The target is a DUF2288 domain-containing protein from Burkholderiaceae.

Target sequence: MDSPKSSKPAQAGQSPQNATPGASDVYIRLLGETAKIDWKDLESFFARGVLLYVAPGVDLVSVAEAVANDDKDTVSQWLSSGMVQRMQAEHATDFAARTPALWAVVVAPWVLVQERGIVV

Starting minibinder: SGLSAAERFDKMVKILSELEEILKEEDEEFTFEDMLFLVAAFAAGGGKMSKEELKEYYRLRRKLRKAREAAQ

This is the structural model for those sequences.
Amino acid sequence: MDSPKSSKPAQAGQSPQNATPGASDVYIRLLGETAKIDWKDLESFFARGVLLYVAPGVDLVSVAEAVANDDKDTVSQWLSSGMVQRMQAEHATDFAARTPALWAVVVAPWVLVQERGIVV
Amino acid sequence: SGLSAAERFDKMVKILSELEEILKEEDEEFTFEDMLFLVAAFAAGGGKMSKEELKEYYRLRRKLRKAREAAQ
């Protein structure tokens, strides 16, 4: 008599803890400190090497929150994927030439910068 | 070697007190949250940021705040 038993994954007791909960106090504050800015106002910070490039489509404020909370594991994952990187000369040259819409937030010593499309 | 813990604390107090005076004169809406930002910036720089560097971070943060207000 063999009775191999298939188990059903009927467990649904996991609450939506994996879903993003409502925004944290840190996130809300950093969202309120995020704004559009011209590349000219960022040039000196690029020269100091403290600009972080954040890829389009990544939530800039989530990156800022992780940096502010010293969440090294999460920041490392973005750095490894290239979604976050130290601003490179090719980014700076491109922004200076095209003057795209840039958004920034300060999380000292870093300044996080993301290009976004034209809002309309 | 570098500064002791007591020397770093004294340096922090001196720099931040001077900045508070300067920035209150430049920005009539200087707030307690702005001071907390400067404390955090100084700490994140390992206690090595100059007064001039901290002012530049504050000024950028202020410019971003004004840009956000203008967009609302």
């Amino acid at each position: 008599m063999d009775s191999p038993k298939s188990s059903k994954p009927a467990q649904a007791g996991q609450s939506p803890q994996n879903a993003t909960p409502g925004a944290s106090d840190v996130y809300i504050r950093l969202l309120g400190e995020t704004a559009k800015i011209d590349w000219k106002d960022l040039e000196s910070f690029f020269a100091r090497g403290v600009l972080l490039y954040v890829a389009p489509g990544v939530d800039l404020v989530s990156v800022a929150e992780a940096v502010a909370n010293d969440d090294k594991d999460t920041v490392s994952q973005w750095l490894s994927s290239g979604m976050v990187q130290r601003m490179q000369a090719e980014h700076a040259t491109d922004f200076a030439a095209r003057t795209p819409a840039l958004w920034a937030v300060v999380v000292a010593p870093w300044v996080l910068v993301q290009e976004r499309g034209i809002v309309v | 070697s570098g500064l002791s813990a007591a020397e770093r604390f004294d340096k922090m107090v001196k720099i931040l007190s001077e900045l508070e005076e300067i920035l209150k004169e430049e920005d009539e809406e200087f707030t307690f949250e702005d001071m907390l930002f400067l404390v955090a910036a100084f700490a994140a720089g390992g206690g090595k940021m100059s007064k001039e560097e901290l002012k530049e971070y504050y000024r950028l943060r202020r410019k971003l705040r004004k840009a956000r207000e203008a967009a609302q």

All structures and outcomes here come from computational prediction, and none has been measured in an experiment.

## Trial 1: positions 57, 67 and 68

The starting binder, our first parent, receives tryptophan in place of Tyr57, tyrosine in place of Ala67 and threonine in place of Arg68. Predicted affinity falls sharply. In the parent, Tyr57 on helix 3 lies against target Phe45, Val106, Ala108 and Pro109, and both it and binder Arg68 hydrogen-bond to the target's backbone. The variant cannot be placed reliably, and no single mutation can be blamed.

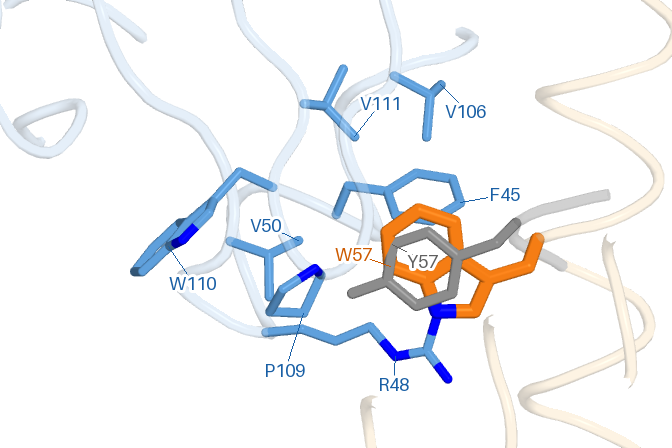
Tryptophan (orange) in place of Tyr57 (gray), with target residues including Phe45, Val106 and Pro109 in blue. In every panel, a dashed line is a polar contact in that particular model; the description keeps to bonds found in a majority of the models.

## Trial 2: positions 57, 61 and 64

With glutamate in place of Tyr57, lysine in place of Arg61 and arginine in place of Leu64, computed binding goes down steeply. No dependable pose emerges. The parent's Arg61 pairs with target Glu33, while its Leu64 nestles among target Ala35, Ile37, Ala104 and Val105. Putting charges at two hydrophobic contacts is probably costly.

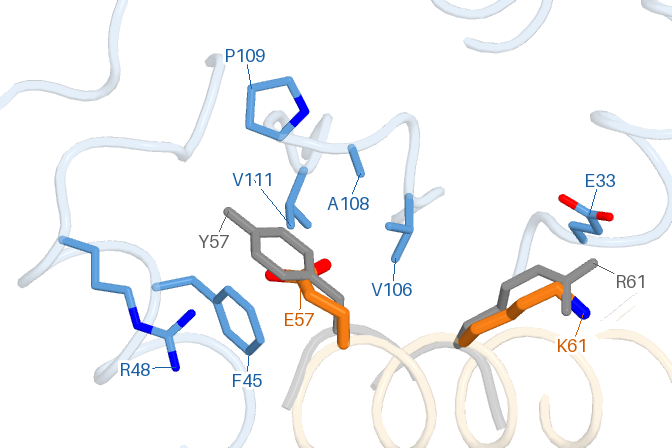
Glutamate in place of Tyr57 and lysine in place of Arg61, overlaid on the parent's pose by target Phe45 and Glu33.

## Trial 3: positions 56, 60 and 68

Aspartate in place of Glu56, tryptophan in place of Leu60 and threonine in place of Arg68 are together predicted to impair binding severely. The parent's Leu60 sits in a hydrophobic patch of target Ile37, Leu42, Phe45, Val106 and Val111. Tryptophan may be too large for it, though the complex is too uncertain to tell.

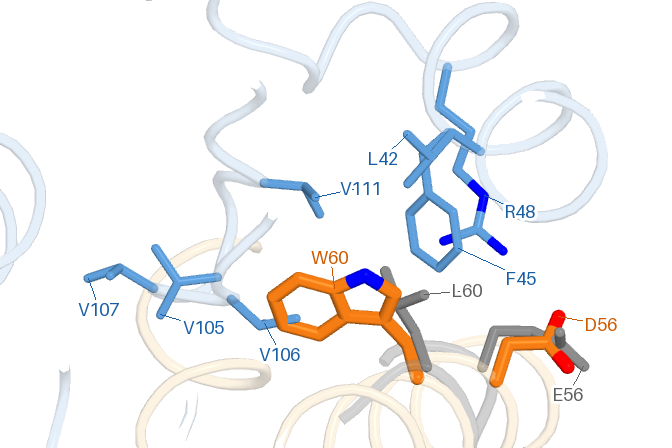
Tryptophan in place of Leu60 and aspartate in place of Glu56, overlaid on the parent's pose near target Phe45 and Arg48.

## Trial 4: positions 45, 49 and 64

Given alanine in place of Gly45, isoleucine in place of Met49 and isoleucine in place of Leu64, the modelled interface deteriorates. Binder loop residue 49 loses target Pro109, residue 64 trades target Val105 for Thr34, and binder Lys63 leaves target Ile37. Isoleucine branches nearer the backbone than leucine and may fit less well at 64, but that effect is not isolated.

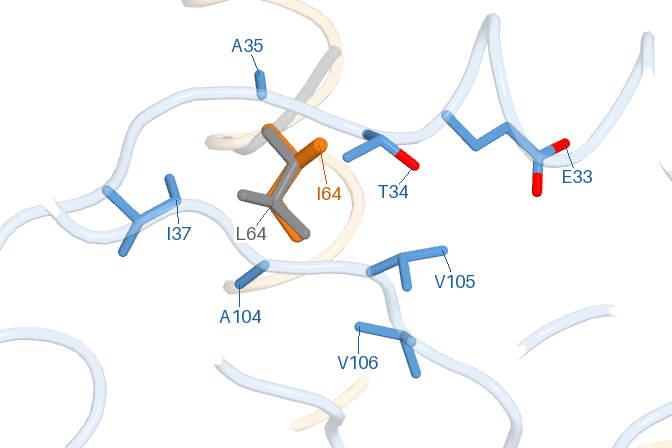
Isoleucine in place of Leu64, among target Thr34, Ala35, Ile37 and Val105.

## Trial 5: position 14

Glutamate in place of Lys14 leaves predicted affinity essentially unchanged, and the parent stays. Neither side chain on helix 1 makes lasting contact with the target, which probably explains why reversing the charge matters so little. Elsewhere, binder Tyr57 loses contact with target Ala108.

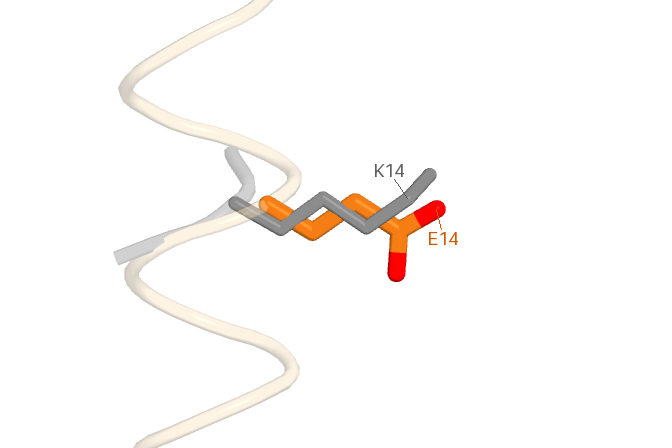
Glutamate in place of Lys14, with no target residue near enough to draw.

## Trial 6: positions 57, 60 and 64

Tryptophan in place of Tyr57, tyrosine in place of Leu60 and tryptophan in place of Leu64 are predicted to be very damaging. All three original residues meet hydrophobic target surface, yet their larger replacements yield no credible pose. Shape seems to matter here as well as hydrophobicity.

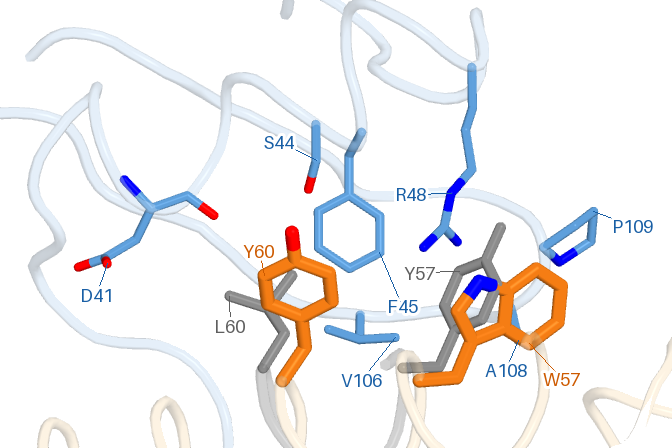
Tryptophan in place of Tyr57 and tyrosine in place of Leu60, superposed on the parent's pose beside target Phe45 and Val106.

## Trial 7: positions 60, 67 and 68

This variant has alanine in place of Leu60, glycine in place of Ala67 and lysine in place of Arg68. Computed binding goes far down, and the binder's placement becomes uncertain. Alanine is probably too short to reach across target Leu42, Phe45 and Val111 as leucine does, and glycine may also loosen helix 3.

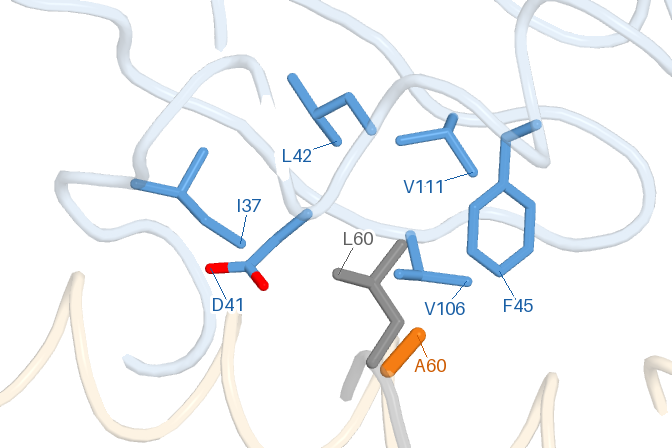
Alanine in place of Leu60, overlaid on the parent's pose near target Leu42, Phe45 and Val111.

## Trial 8: position 68

With alanine in place of Arg68 as the only mutation, predicted affinity rises, and this becomes the parent. The arginine hydrogen-bonds to the backbone of target Leu31 and Thr34, whereas alanine only grazes target Gly32, Thr34 and Ala35. Binder Arg61 gains contact with target Val106, while binder Lys63 loses target Ile37. Helix 3 may settle better without the long side chain, but the contacts give no clear explanation.

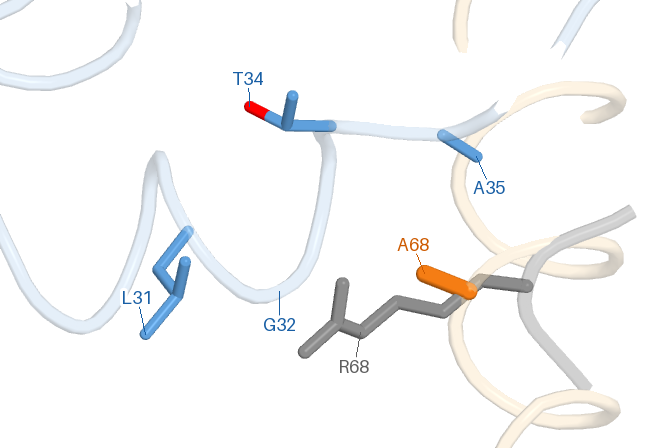
Alanine in place of Arg68, beside target Leu31, Gly32, Thr34 and Ala35.

## Trial 9: position 57

Glutamate in place of Tyr57, now alone, is predicted to impair binding greatly. The tyrosine covers target Phe45, Ala108 and Pro109, and the variant finds no trustworthy pose. A carboxylate would probably have to shed water against this nonpolar surface with little in return.

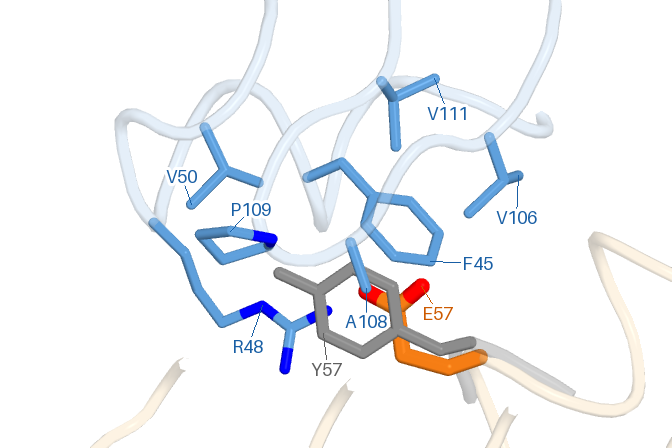
Glutamate in place of Tyr57, superposed on the parent's pose by target Phe45, Ala108 and Pro109.

## Trial 10: positions 41, 44 and 65

The binder takes glycine in place of Ala41, arginine in place of Ala44 and lysine in place of Arg65. The modelled interface improves, and all three are carried forward. Where alanine hardly reaches the target, Arg44 on helix 2 hydrogen-bonds to the backbone of target Ala68 and Ala108 and rests against target Val107 and Pro109. Arginine's long chain and hydrogen-bond donors suit such a site. Binder positions 41 and 65 keep their contacts, so Arg44 is a plausible contributor, though it is not tested alone.

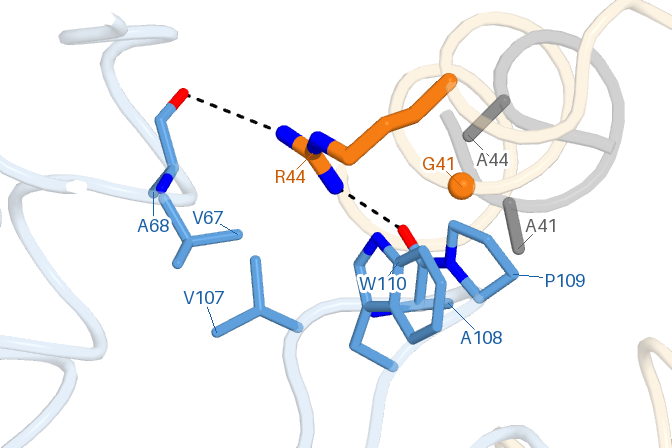
Arginine in place of Ala44 and glycine in place of Ala41, near target Ala68, Val107, Ala108 and Pro109.

## Trial 11: positions 56, 65 and 67

With isoleucine in place of Glu56, histidine in place of Lys65 and tyrosine in place of Ala67, predicted affinity falls steeply. Isoleucine cannot keep the salt bridge that Glu56 now makes with target Arg48, and tyrosine might crowd target Ala35 and Lys36. Without a reliable pose, both explanations are tentative.

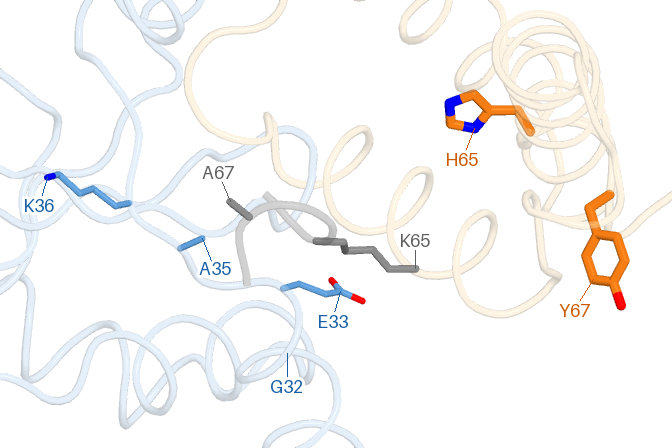
Tyrosine in place of Ala67 and histidine in place of Lys65, overlaid on the parent's pose by target Glu33 and Lys36.

## Trial 12: positions 53, 56 and 64

Valine in place of Glu53, arginine in place of Glu56 and valine in place of Leu64 send computed binding sharply down. The complex is poorly defined. Both glutamates lie near target Arg48, so attraction may turn to repulsion, and valine may underfill the site by target Ile37 and Val105.

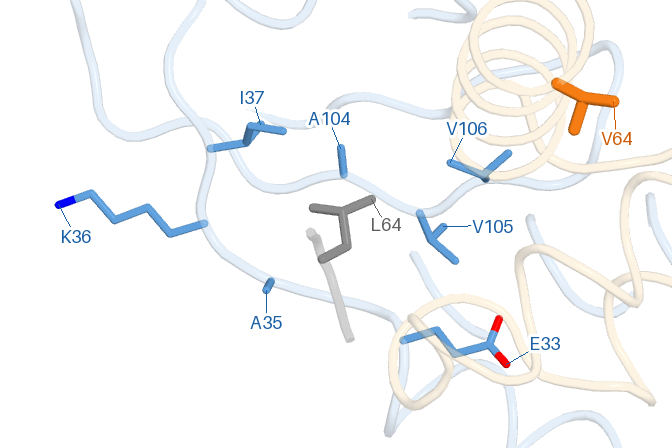
Valine in place of Leu64, superposed on the parent's pose among target Ala35, Ile37 and Val105.

## Trial 13: positions 33, 44 and 63

Next come aspartate in place of binder Glu33, leucine in place of Arg44 and leucine in place of Lys63. The modelled interface deteriorates badly. Binder residue 33 loses its salt bridge to target Arg29 and sits near the like charge of the target's own Glu33. Leu44 retains target Pro109 but neither backbone hydrogen bond, and Leu63 touches target Ile37 and Asp41 without the salt bridge to the latter. Any of these polar losses could contribute.

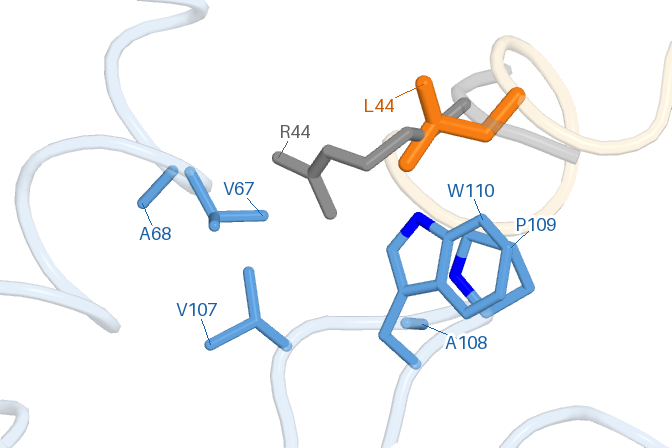
Leucine in place of Arg44, near target Ala68, Ala108 and Pro109.

## Trial 14: positions 41, 64 and 67

Alanine in place of Gly41, isoleucine in place of Leu64 and lysine in place of Ala67 are predicted to be highly damaging. The binder docks differently: residue 64 leaves the site around target Ala35 and Ile37 for target Ala108 and Pro109, and neither Ala41 nor Lys67 holds a contact. Isoleucine at 64 is again a suspect, but again has company.

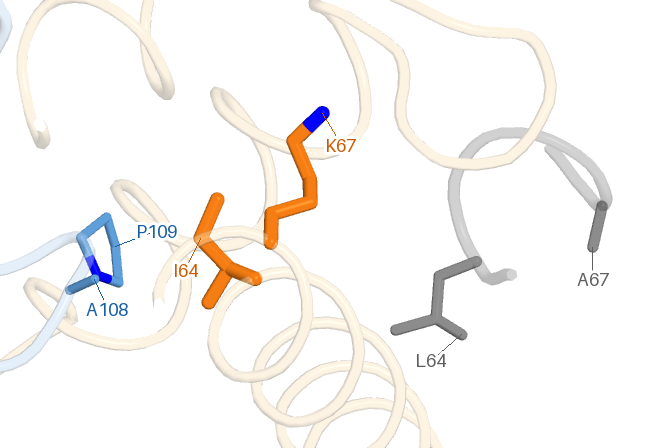
Isoleucine in place of Leu64 and lysine in place of Ala67, with the parent overlaid on the new pose by target Ala108 and Pro109.

## Trial 15: positions 45, 67 and 68

With histidine in place of Gly45, tryptophan in place of Ala67 and valine in place of binder Ala68, predicted affinity falls a long way. No convincing pose remains. The small originals skim target Pro109 and the target stretch from Gly32 to Lys36, so there may be too little room for this much bulk.

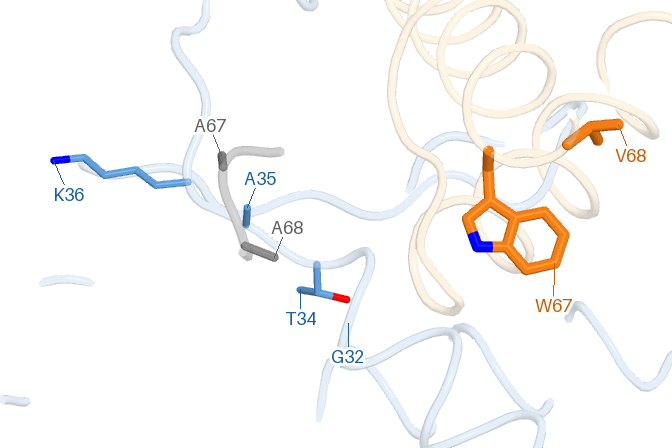
Valine in place of binder Ala68 and tryptophan in place of Ala67, overlaid on the parent's pose by target Gly32, Ala35 and Lys36.

## Trial 16: positions 44, 56 and 68

Phenylalanine in place of Arg44, glutamine in place of Glu56 and valine in place of binder Ala68 are predicted to impair binding heavily. Phe44 meets target Pro109, but its ring cannot replace arginine's hydrogen bonds. Gln56 reduces the salt bridge with target Arg48 to a hydrogen bond. Val68 sits more closely against target Gly32 and Ala35, which apparently does not compensate.

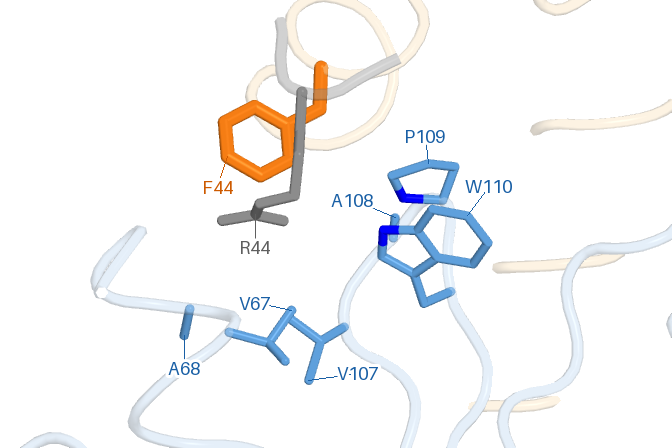
Phenylalanine in place of Arg44, beside target Ala68, Val107 and Pro109.

## Trial 17: position 57

Leucine in place of Tyr57 is predicted to be tolerated, with no clear gain, so the parent stays. Leucine keeps target Phe45, Ala108 and Pro109, exchanges target Val111 for Val106, and gives up the hydrogen bond to the Pro109 backbone. Set beside glutamate in trial 9, this suggests that hydrophobic coverage matters more here than the hydroxyl.

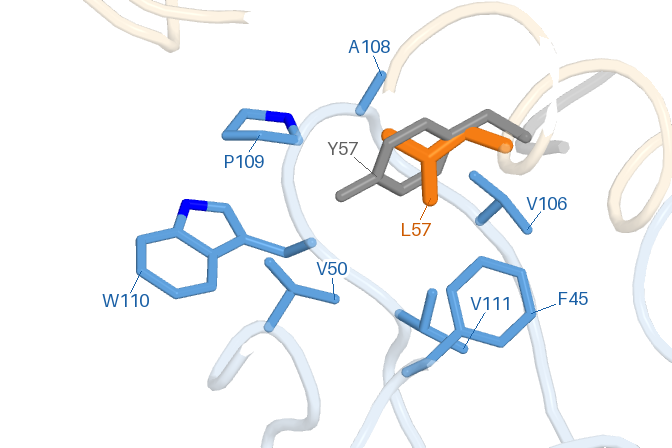
Leucine in place of Tyr57, among target Phe45, Val106, Ala108 and Pro109.

## Trial 18: positions 41, 49 and 68

Given alanine in place of Gly41, leucine in place of Met49 and arginine in place of binder Ala68, computed binding goes down drastically. The variant has no well-supported pose. Restoring arginine reverses the favorable mutation of trial 8, although the added methyl near target Ala108, or the loss of methionine against target Pro109, could also matter.

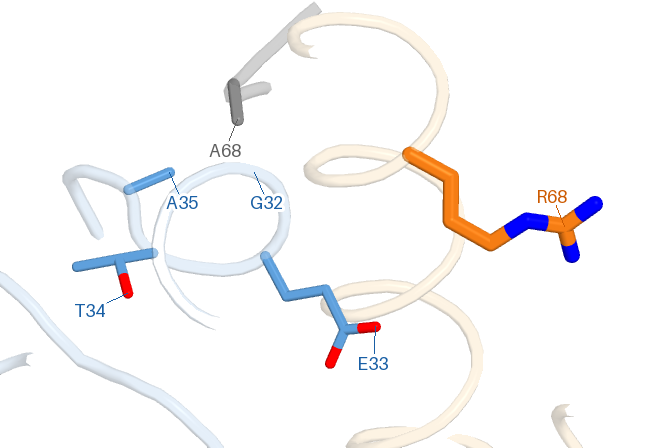
Arginine in place of binder Ala68, superposed on the parent's pose near target Gly32, Thr34 and Ala35.

## Trial 19: positions 45, 49 and 57

Alanine in place of Gly45, isoleucine in place of Met49 and leucine in place of Tyr57 are together predicted to be advantageous, and all are kept. Binder Ala45 now presses on target Pro109 while residue 49 withdraws to a glancing contact, and Leu57 covers the same patch as in trial 17. Alanine may also steady helix 2, but no one mutation can take the credit. The same mutations at 45 and 49 appear in trial 4, which casts further suspicion on Ile64 there, although the parents differ.

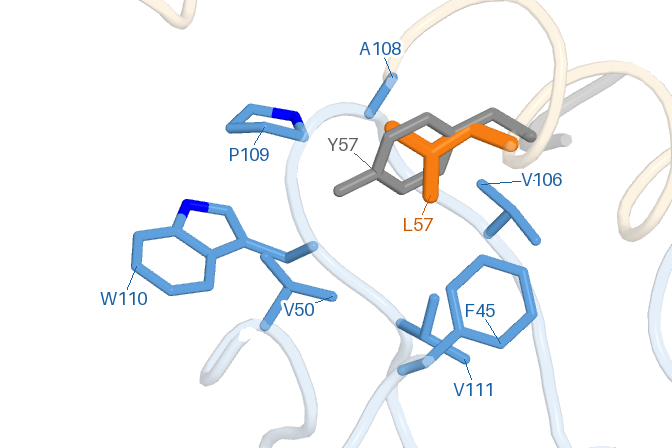
Leucine in place of Tyr57, with target Phe45, Val106, Ala108 and Pro109.

## What the target wants from a binder

Trial 19 gives the best design, with a confidently modelled interface and predicted binding far better than at the start. It carries Ala68 from trial 8, Gly41, Arg44 and Lys65 from trial 10, and Ala45, Ile49 and Leu57 from trial 19.

Final sequence: SGLSAAERFDKMVKILSELEEILKEEDEEFTFEDMLFLVAGFARAGGKISKEELKELYRLRRKLKKAAEAAQ

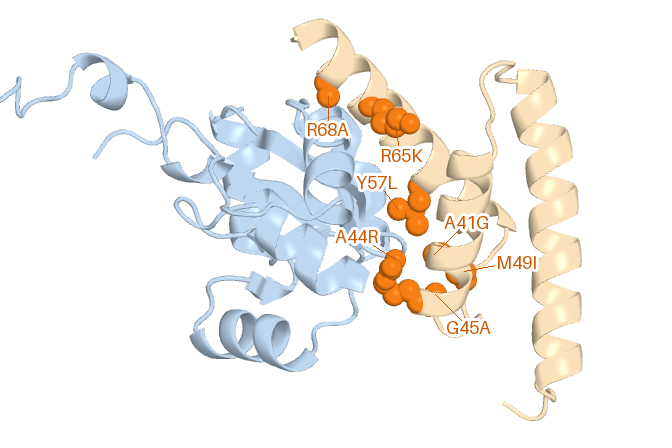
The final complex, with the target pale blue, the binder pale orange and side chains that differ from the start as orange spheres.

The predictions favor a hydrophobic stripe along binder helix 3: leucine or tyrosine at 57 against target Phe45 and Pro109, leucine at 60 against target Phe45, Val106 and Val111, and leucine at 64 among target Ala35, Ile37, Ala104 and Val105. From helix 2, Phe37 adds contact with target Val106 and Ala108, and a small alanine at 45 meets target Pro109.

Around this core, they favor arginine at binder position 44 to reach the target's backbone, and complementary charges: binder Glu56 beside target Arg48, binder Arg61 with target Glu33, and binder Lys63 with target Asp41. At binder position 68, they prefer alanine to arginine despite the lost hydrogen bonds.

The clearest thing to avoid is glutamate at 57. The predictions also disfavor variants that replace either Leu60 or Leu64, enlarge position 67 or make position 44 hydrophobic, though those warnings rest on mutations made in combination.